# Nanobody substitutions against molybdopterin converting factor 2

The target was molybdopterin converting factor 2 (subunit 1) from Legionellaceae, possibly a single domain of it.

Target sequence: MYEYQLIEFSSERKEIQLVSNKSNLQQILAEFYKEKYEQLFDEEGCSKGYISVFINSKQMTSTKDITLRSNDEICIVASISGG

Starting nanobody, numbered sequentially like the target: QVQLAETGGGLVQPGGARTLSCAASESISSFLLMGWYRQAPGKPRELVAEIIINGAKRYGDSLKGRFTISRDNAANTVNLQMNNLAPEDTALYYCNAFRAARGGSHDYWGQGTQVTVSS

Computed backbone of the complex, before any changes:
């Protein structure tokens, strides 16, 4: 089992500890967000609208083909102004 | 380790303008998020504005477009331009910087600068 920290920056800052047997970013986020995953990401794993994804403060342009290690920090940042 | 120093607070009349500045002891380009929160007495701290490392900006819901955040890499500061100030903007304004790394995330806070809007 792998452990990750997910931090959501939306109207509030929420910190969530994830425990998963997955190491692929797309699978981890789909497992956590379930039906909401498709509201946040397209079929290519690119974030929709105002969402940015960072792993250890490095921006990911897609969740596809990204392999994480235990204790990686996943930050999901929602921009309200559209840019 | 990381030190954040706010400047620019003070007394201002309603309708006035003020620029807050936050100087950091490390390069501001090393933080994922850097920006401003505020807290009025008896109220929870709330987001005012943040700038993301990729240049995108986030603003608190109650600001009605009156505030603008910007980054000055040469001065190593993050600045908040506040316009058309009202008594509801009276608060202690805190600079915040956030960085995530494998194994931990870190929040850094300044001591705050008071902005007081009074007639």
């Amino acid at each position: 089992m792998y452990e990750y920290q997910l931090i959501e920056f939306s109207s509030e800052r929420k910190e969530i500890q994830l425990v998963s047997n997955k190491s692929n970013l797309q699978q981890i986020l789909a497992e956590f967000y379930k039906e909401k995953y498709e509201q946040l990401f397209d079929e290519e794993g690119c974030s929709k609208g105002y969402i940015s994804v960072f792993i250890n403060s490095k921006q990911m342009t897609s969740t596809k083909d990204i392999t994480l290690r235990s204790n990686d920090e996943i930050c999901i940042v929602a921009s309200i102004s559209g840019g | 380790q990381v030190q954040l120093a706010e400047t620019g607070g003070g007394l201002v009349q309603p309708g006035g303008a003020r620029t807050l500045s936050c100087a950091a002891s490390e390069s501001i380009s090393s933080f994922l998020l850097m920006g401003w929160y505020r807290q009025a007495p008896g109220k929870p701290r709330e987001l005012v504005a943040e700038i993301i490392i990729n240049g995108a900006k986030r603003y608190g819901d109650s600001l009605k477009g009156r505030f603008t955040i910007s980054r000055d890499n040469a001065a190593n500061t993050v600045n908040l331009q506040m316009n058309n100030l009202a008594p509801e903007d009276t608060a202690l304004y805190y600079c915040n910087a956030f960085r995530a790394a494998r194994g931990g995330s870190h929040d850094y806070w300044g001591q705050g600068t008071q902005v007081t809007v009074s007639s």

All structures and binding outcomes here came from computation, and none was measured.

## L33Y

The first mutant replaced L33 in the binder's CDR1, which packed against the target's F9. Given L33Y, the nanobody was expected to fall far short of the starting design in binding. It could not be placed confidently on the target, so the cause was uncertain, though tyrosine may have been too bulky or polar beside F9.

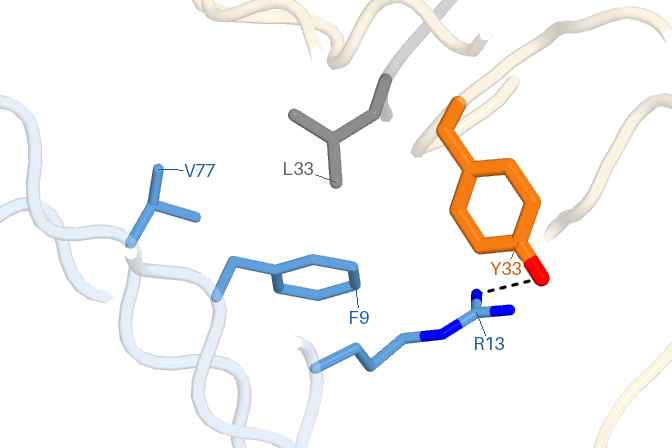
L33Y near the target's F9, R13 and V77, with the old side chain in gray, the new one in orange and target residues in blue. Here and below, any dashes link polar atoms that lie close in one sampled model; the description keeps to bonds found in a majority of the models.

## L32H

The neighboring L32 lay against the target's F54, S57 and C75. With histidine there, predicted affinity was severely compromised, and no reliable binding geometry emerged. A polar ring was probably a poor substitute for leucine on this largely nonpolar patch.

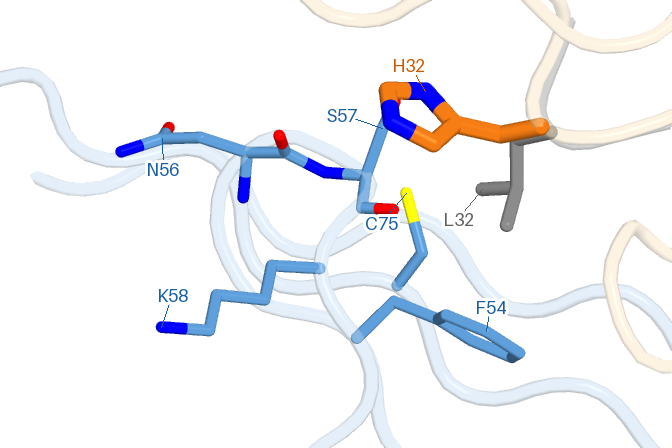
L32H, laid onto the earlier design's pose, with the target's F54, N56, S57, K58 and C75.

## F98L/G104R

Both substitutions fell in CDR3, where F98 packed against the target's I7, F9, R13 and C75, and the backbone of G104 hydrogen-bonded to the target's E73. Introducing the pair was predicted to weaken binding greatly. The complex had no dependable structure, and this mutant alone could not separate the loss of the aromatic ring from the loss of the glycine.

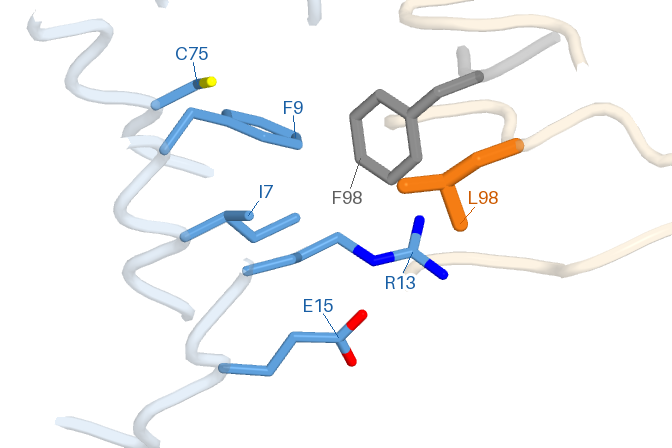
F98L with the target's I7, F9, R13, E15 and C75.

## R102S

The binder's R102 lay along the target's R69, N71 and D72, forming a salt bridge with D72 despite the like charge of R69 nearby. It also hydrogen-bonded to the backbone of the target's S70 and, through its own backbone, to N56. As a result of R102S, computed affinity decreased sharply.

Serine kept the bond to N56 and hydrogen-bonded to D72, but the packing, salt bridge and S70 bond were gone. Arginine's reach and charge evidently outweighed any repulsion from R69.

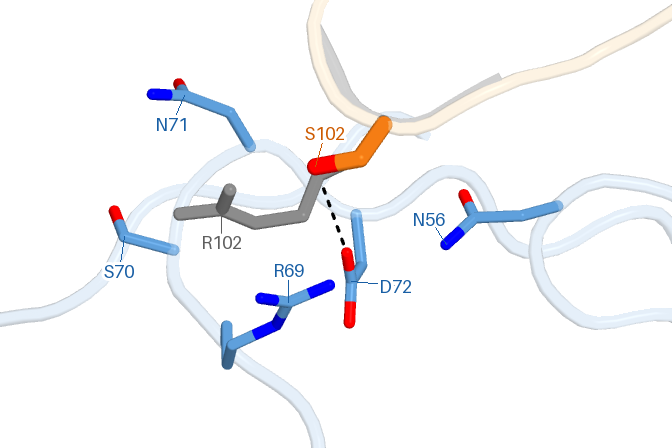
R102S with the target's N56, R69, S70, N71 and D72.

## G104R

Here the binder's G104, with its backbone bond to the target's E73, was replaced on its own. Modelled binding seemed far weaker than for the starting design, still the best so far, and the nanobody's position was again uncertain.

An arginine near a glutamate might have looked attractive, but a long side chain may have crowded the loop. This substitution was enough to explain the F98L/G104R result, leaving the effect of F98L unknown.

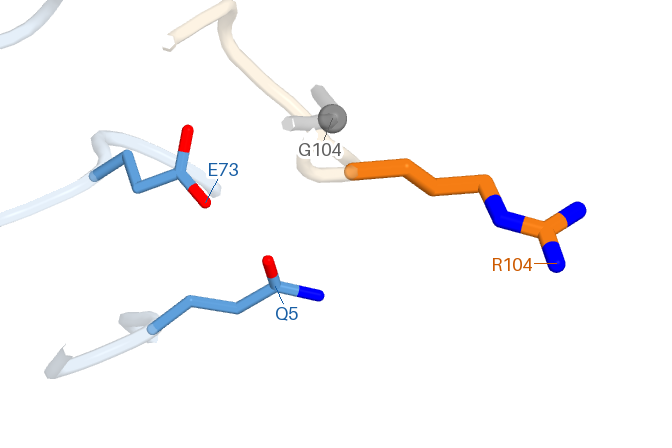
G104R with the target's Q5 and E73.

## I52F

In CDR2, I52 packed against the target's F54 and V77. Given I52F, the mutant was expected to surpass the starting design in binding, and it became the best design so far.

The new ring kept V77 and reached the target's F9, while the binder's N54 took up packing against F54. The larger side chain probably filled this hydrophobic surface more completely.

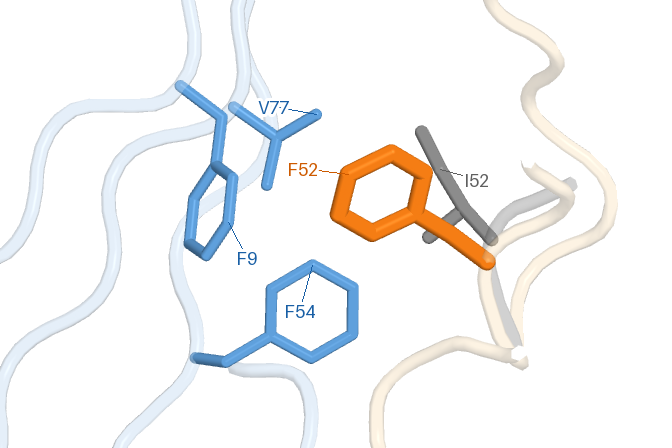
I52F with the target's F9, F54 and V77.

## L32F/G104T

On the I52F background, L32 still touched the target's F54, S57 and C75, and G104 still bonded to E73. With both replaced, predicted affinity was essentially unaltered, and neither substitution was kept.

F32 added contacts with the target's F9 and V77. T104 made no lasting contact, and the binder's S105 bonded to E73 instead, while A100 lost its packing on E73 and its backbone-to-backbone bond with S57. Gains in CDR1 may have offset losses in CDR3.

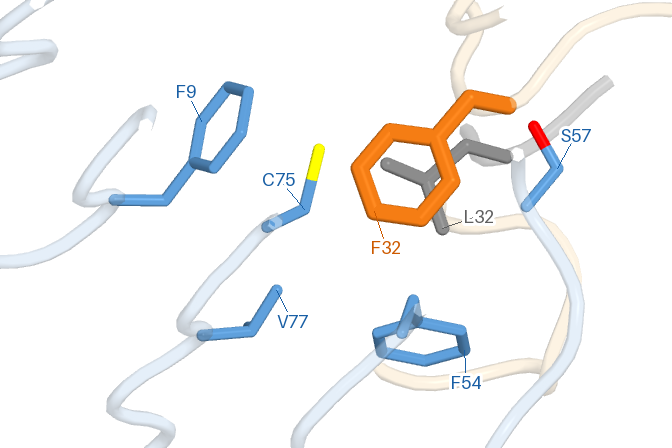
L32F with the target's F9, F54, S57, C75 and V77.

## F98Y

This substitution added a hydroxyl to the binder's F98, which rested on the target's I7, F9 and R13. Introducing it was predicted to weaken binding relative to the I52F design.

Y98 only grazed those residues and E73. The binder's A100 gained packing on the target's N56 but lost its backbone-to-backbone bond with S57, and G104 lost its bond to E73. In this background, accommodating the hydroxyl seemed to unseat the loop.

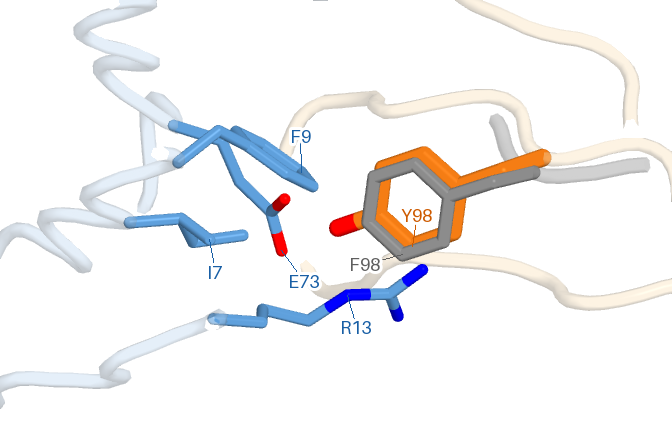
F98Y with the target's I7, F9, R13 and E73.

## R58L

In the best design so far, R58 of CDR2 hydrogen-bonded to the backbone of the target's S10. As a result of R58L, computed affinity increased, and the substitution was carried forward with I52F.

Leucine gave up that bond and packed against the target's F9, S10 and S79. Extending the nonpolar cover around F9 was probably worth more than a hydrogen bond from a flexible, charged side chain.

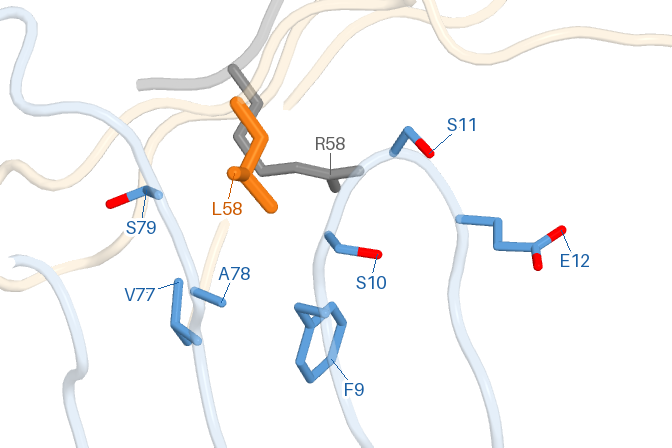
R58L with the target's F9, S10, S11, E12, V77, A78 and S79.

## A100Y

The binder's A100 bonded through its backbone to the target's S57 and packed against E73. Modelled binding for A100Y seemed about level with the I52F/R58L design, which stayed in place.

Tyrosine packed on N56 and E73 and bonded to the backbone of N71, but lost the backbone-to-backbone pairing with S57. Elsewhere, the binder's D61 and S105 gained bonds to the target's S11 and E73, while F98 moved from F9 to E73 and R102 lost its bond to N56. The interface apparently traded contacts without net benefit.

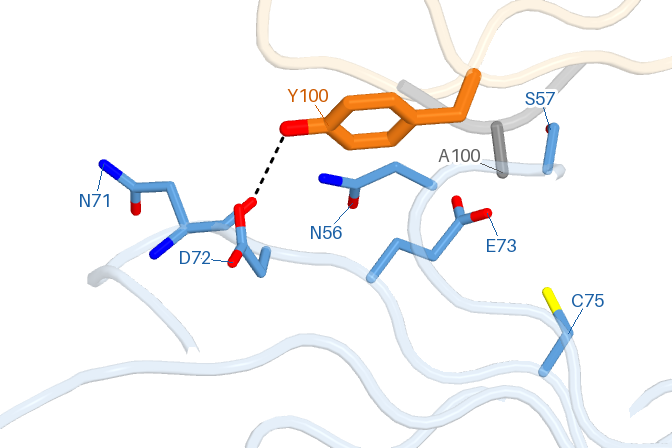
A100Y with the target's N56, S57, N71, D72, E73 and C75.

## A56V/F98Y

A56 in CDR2 brushed the target's V77 and S79, while F98 packed against I7, F9 and R13. Given both substitutions, the mutant was expected to roughly equal the best design so far in binding, and it was not adopted.

V56 made only glancing contacts. This time Y98 kept its packing and hydrogen-bonded to the target's E73, although G104 again lost its own bond there. Tyrosine's fit thus seemed to depend on context, but both R58L and A56V distinguished this mutant from the earlier one, so neither could be credited.

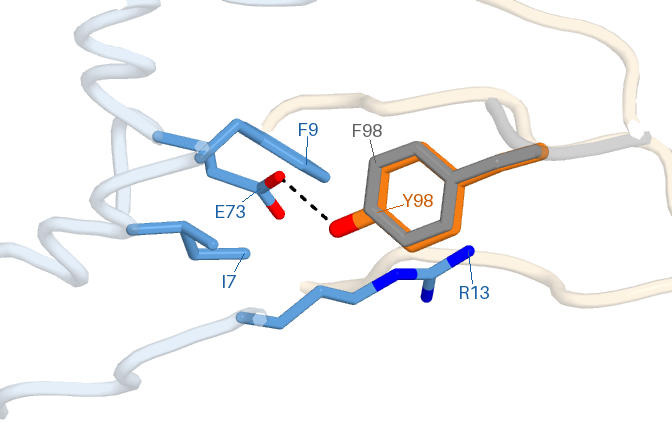
F98Y in the double mutant, with the target's I7, F9, R13 and E73.

## D107H

D107 in CDR3 formed a salt bridge with the target's R13. With histidine there, predicted affinity was badly compromised.

H107 scarcely reached R13, and the binder's F98 also lost its packing against that arginine. A new salt bridge from the binder's E50 to R13 did not compensate. The aspartate probably both paired with the charge and held R13 against the F98 ring.

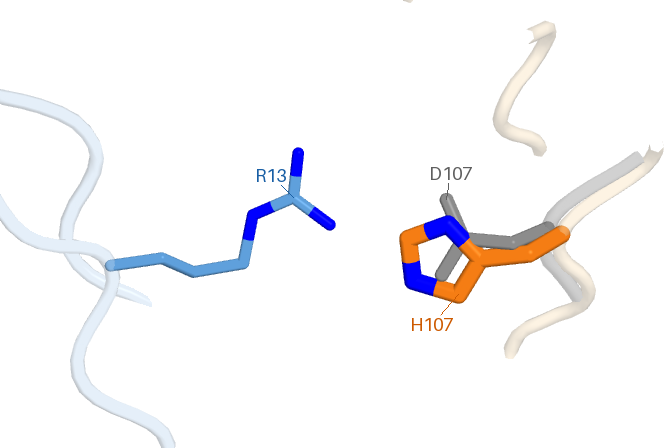
D107H with the target's R13.

## L32Y

This mutant returned to the binder's L32 and its contacts with the target's F54, S57 and C75. Introducing tyrosine was predicted to weaken binding greatly, and no trustworthy pose was found.

Since phenylalanine had been tolerated alongside G104T, ring size alone was an unlikely explanation. Histidine and tyrosine both carry polar groups, which this patch probably could not satisfy.

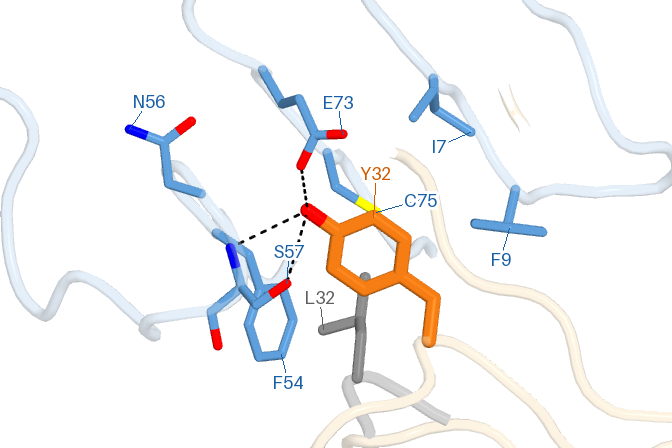
L32Y with the target's I7, F9, F54, N56, S57, E73 and C75.

## F31L/I53N

F31 in CDR1 had no persistent contact with the target, whereas I53 in CDR2 packed against the target's F54. As a result of the pair, computed affinity increased, and both substitutions joined the best design so far.

N53 exchanged that packing for a hydrogen bond to the backbone of the target's S57. L31 stayed off the target, but the adjacent L32 gained contact with F9. The new bond or a subtle resettling of CDR1 could have been responsible, and neither substitution was tested alone.

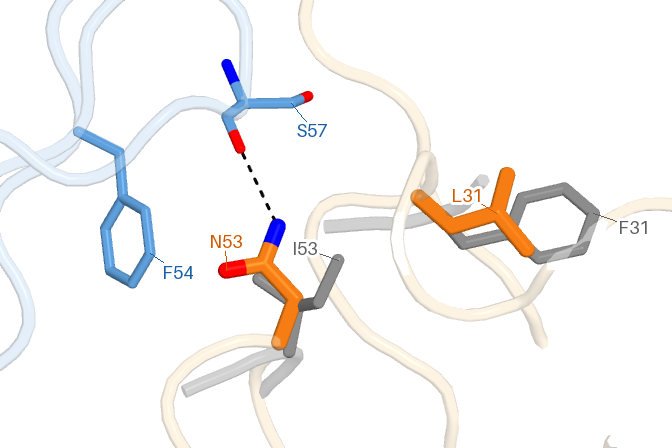
I53N and F31L, with the target's F54 and S57.

## G104S

By now the binder's G104 only brushed the target's E73. Modelled binding for G104S seemed about level with the best design so far, so glycine was retained.

S104 made no stable contact, and the binder's S105 bonded to E73, as it had with threonine at 104. The position appeared to tolerate small polar side chains without benefiting from them.

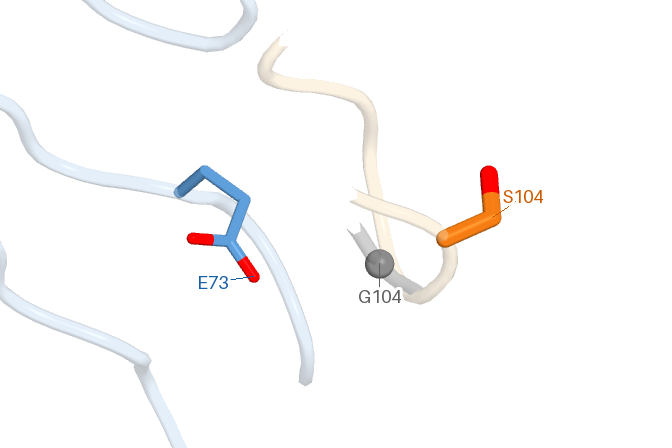
G104S with the target's E73.

## A56V

The binder's A56, now lightly touching the target's S52 and S79, was replaced on its own. Given A56V, the mutant was expected to roughly match the best design so far in binding, and it was not carried forward.

Valine added only a faint contact with the target's V77. The position probably lay too far toward the rim for the extra methyl groups to matter.

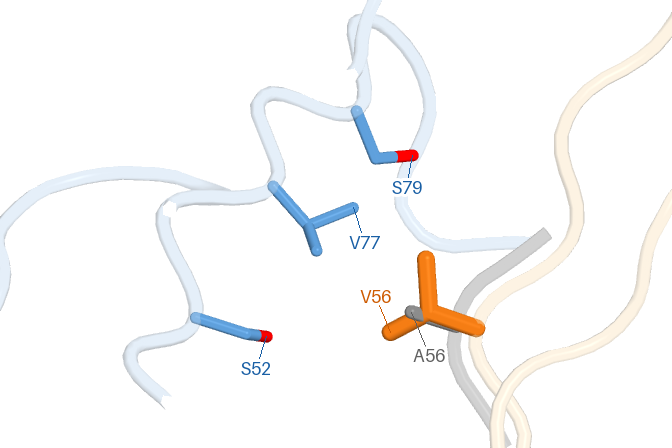
A56V with the target's S52, V77 and S79.

## N54R/G104L

The binder's N54 hydrogen-bonded to the target's S52 and packed against F54 and Q59, while G104 grazed E73. With both replaced, predicted affinity was severely compromised, and the complex could not be modelled with confidence.

Arginine may have disrupted the compact fit of N54, or leucine may have crowded CDR3, as suspected for G104R. The two effects could not be separated.

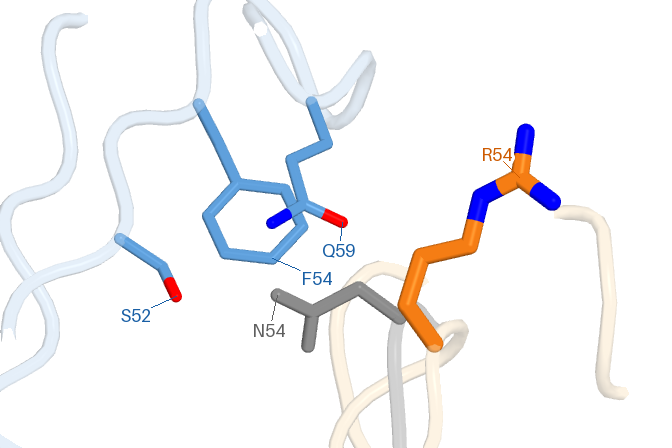
N54R with the target's S52, F54 and Q59.

## The final design and what the target favored

The best design overall was F31L/I52F/I53N/R58L. It was predicted to bind far better than the starting nanobody, with a confidently modelled interface.

Final sequence: QVQLAETGGGLVQPGGARTLSCAASESISSLLLMGWYRQAPGKPRELVAEIFNNGAKLYGDSLKGRFTISRDNAANTVNLQMNNLAPEDTALYYCNAFRAARGGSHDYWGQGTQVTVSS

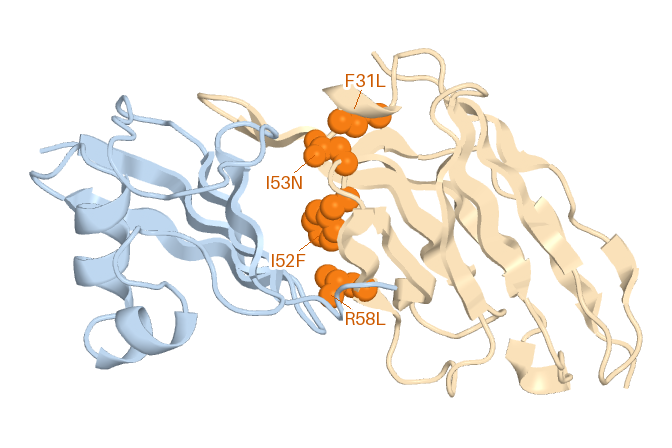
The whole final complex, with the target in pale blue, the binder in pale orange and side chains that differ from the start as orange spheres.

The predictions favored nonpolar cover over the target's strand residues I7, F9, F54, C75 and V77. The binder supplied it with leucines at 32, 33 and 58 and phenylalanines at 52 and 98, all of which touched F9.

Around that core, they favored well-placed polar groups: the binder's R102 against the target's loop from R69 to D72, and D107 against R13, which E50 and N96 also engaged. The binder's N53 and N54 bonded to the target's S57 and S52, while the backbones of A100 and G103 paired with S57 and N71.

The predictions argued against polar rings at binder positions 32 and 33, losing the charge at 102 or 107, and arginine at 104, where small residues were safest. Tyrosine at 98 was neutral at best, and extra bulk at 56 or 100 brought no clear gain.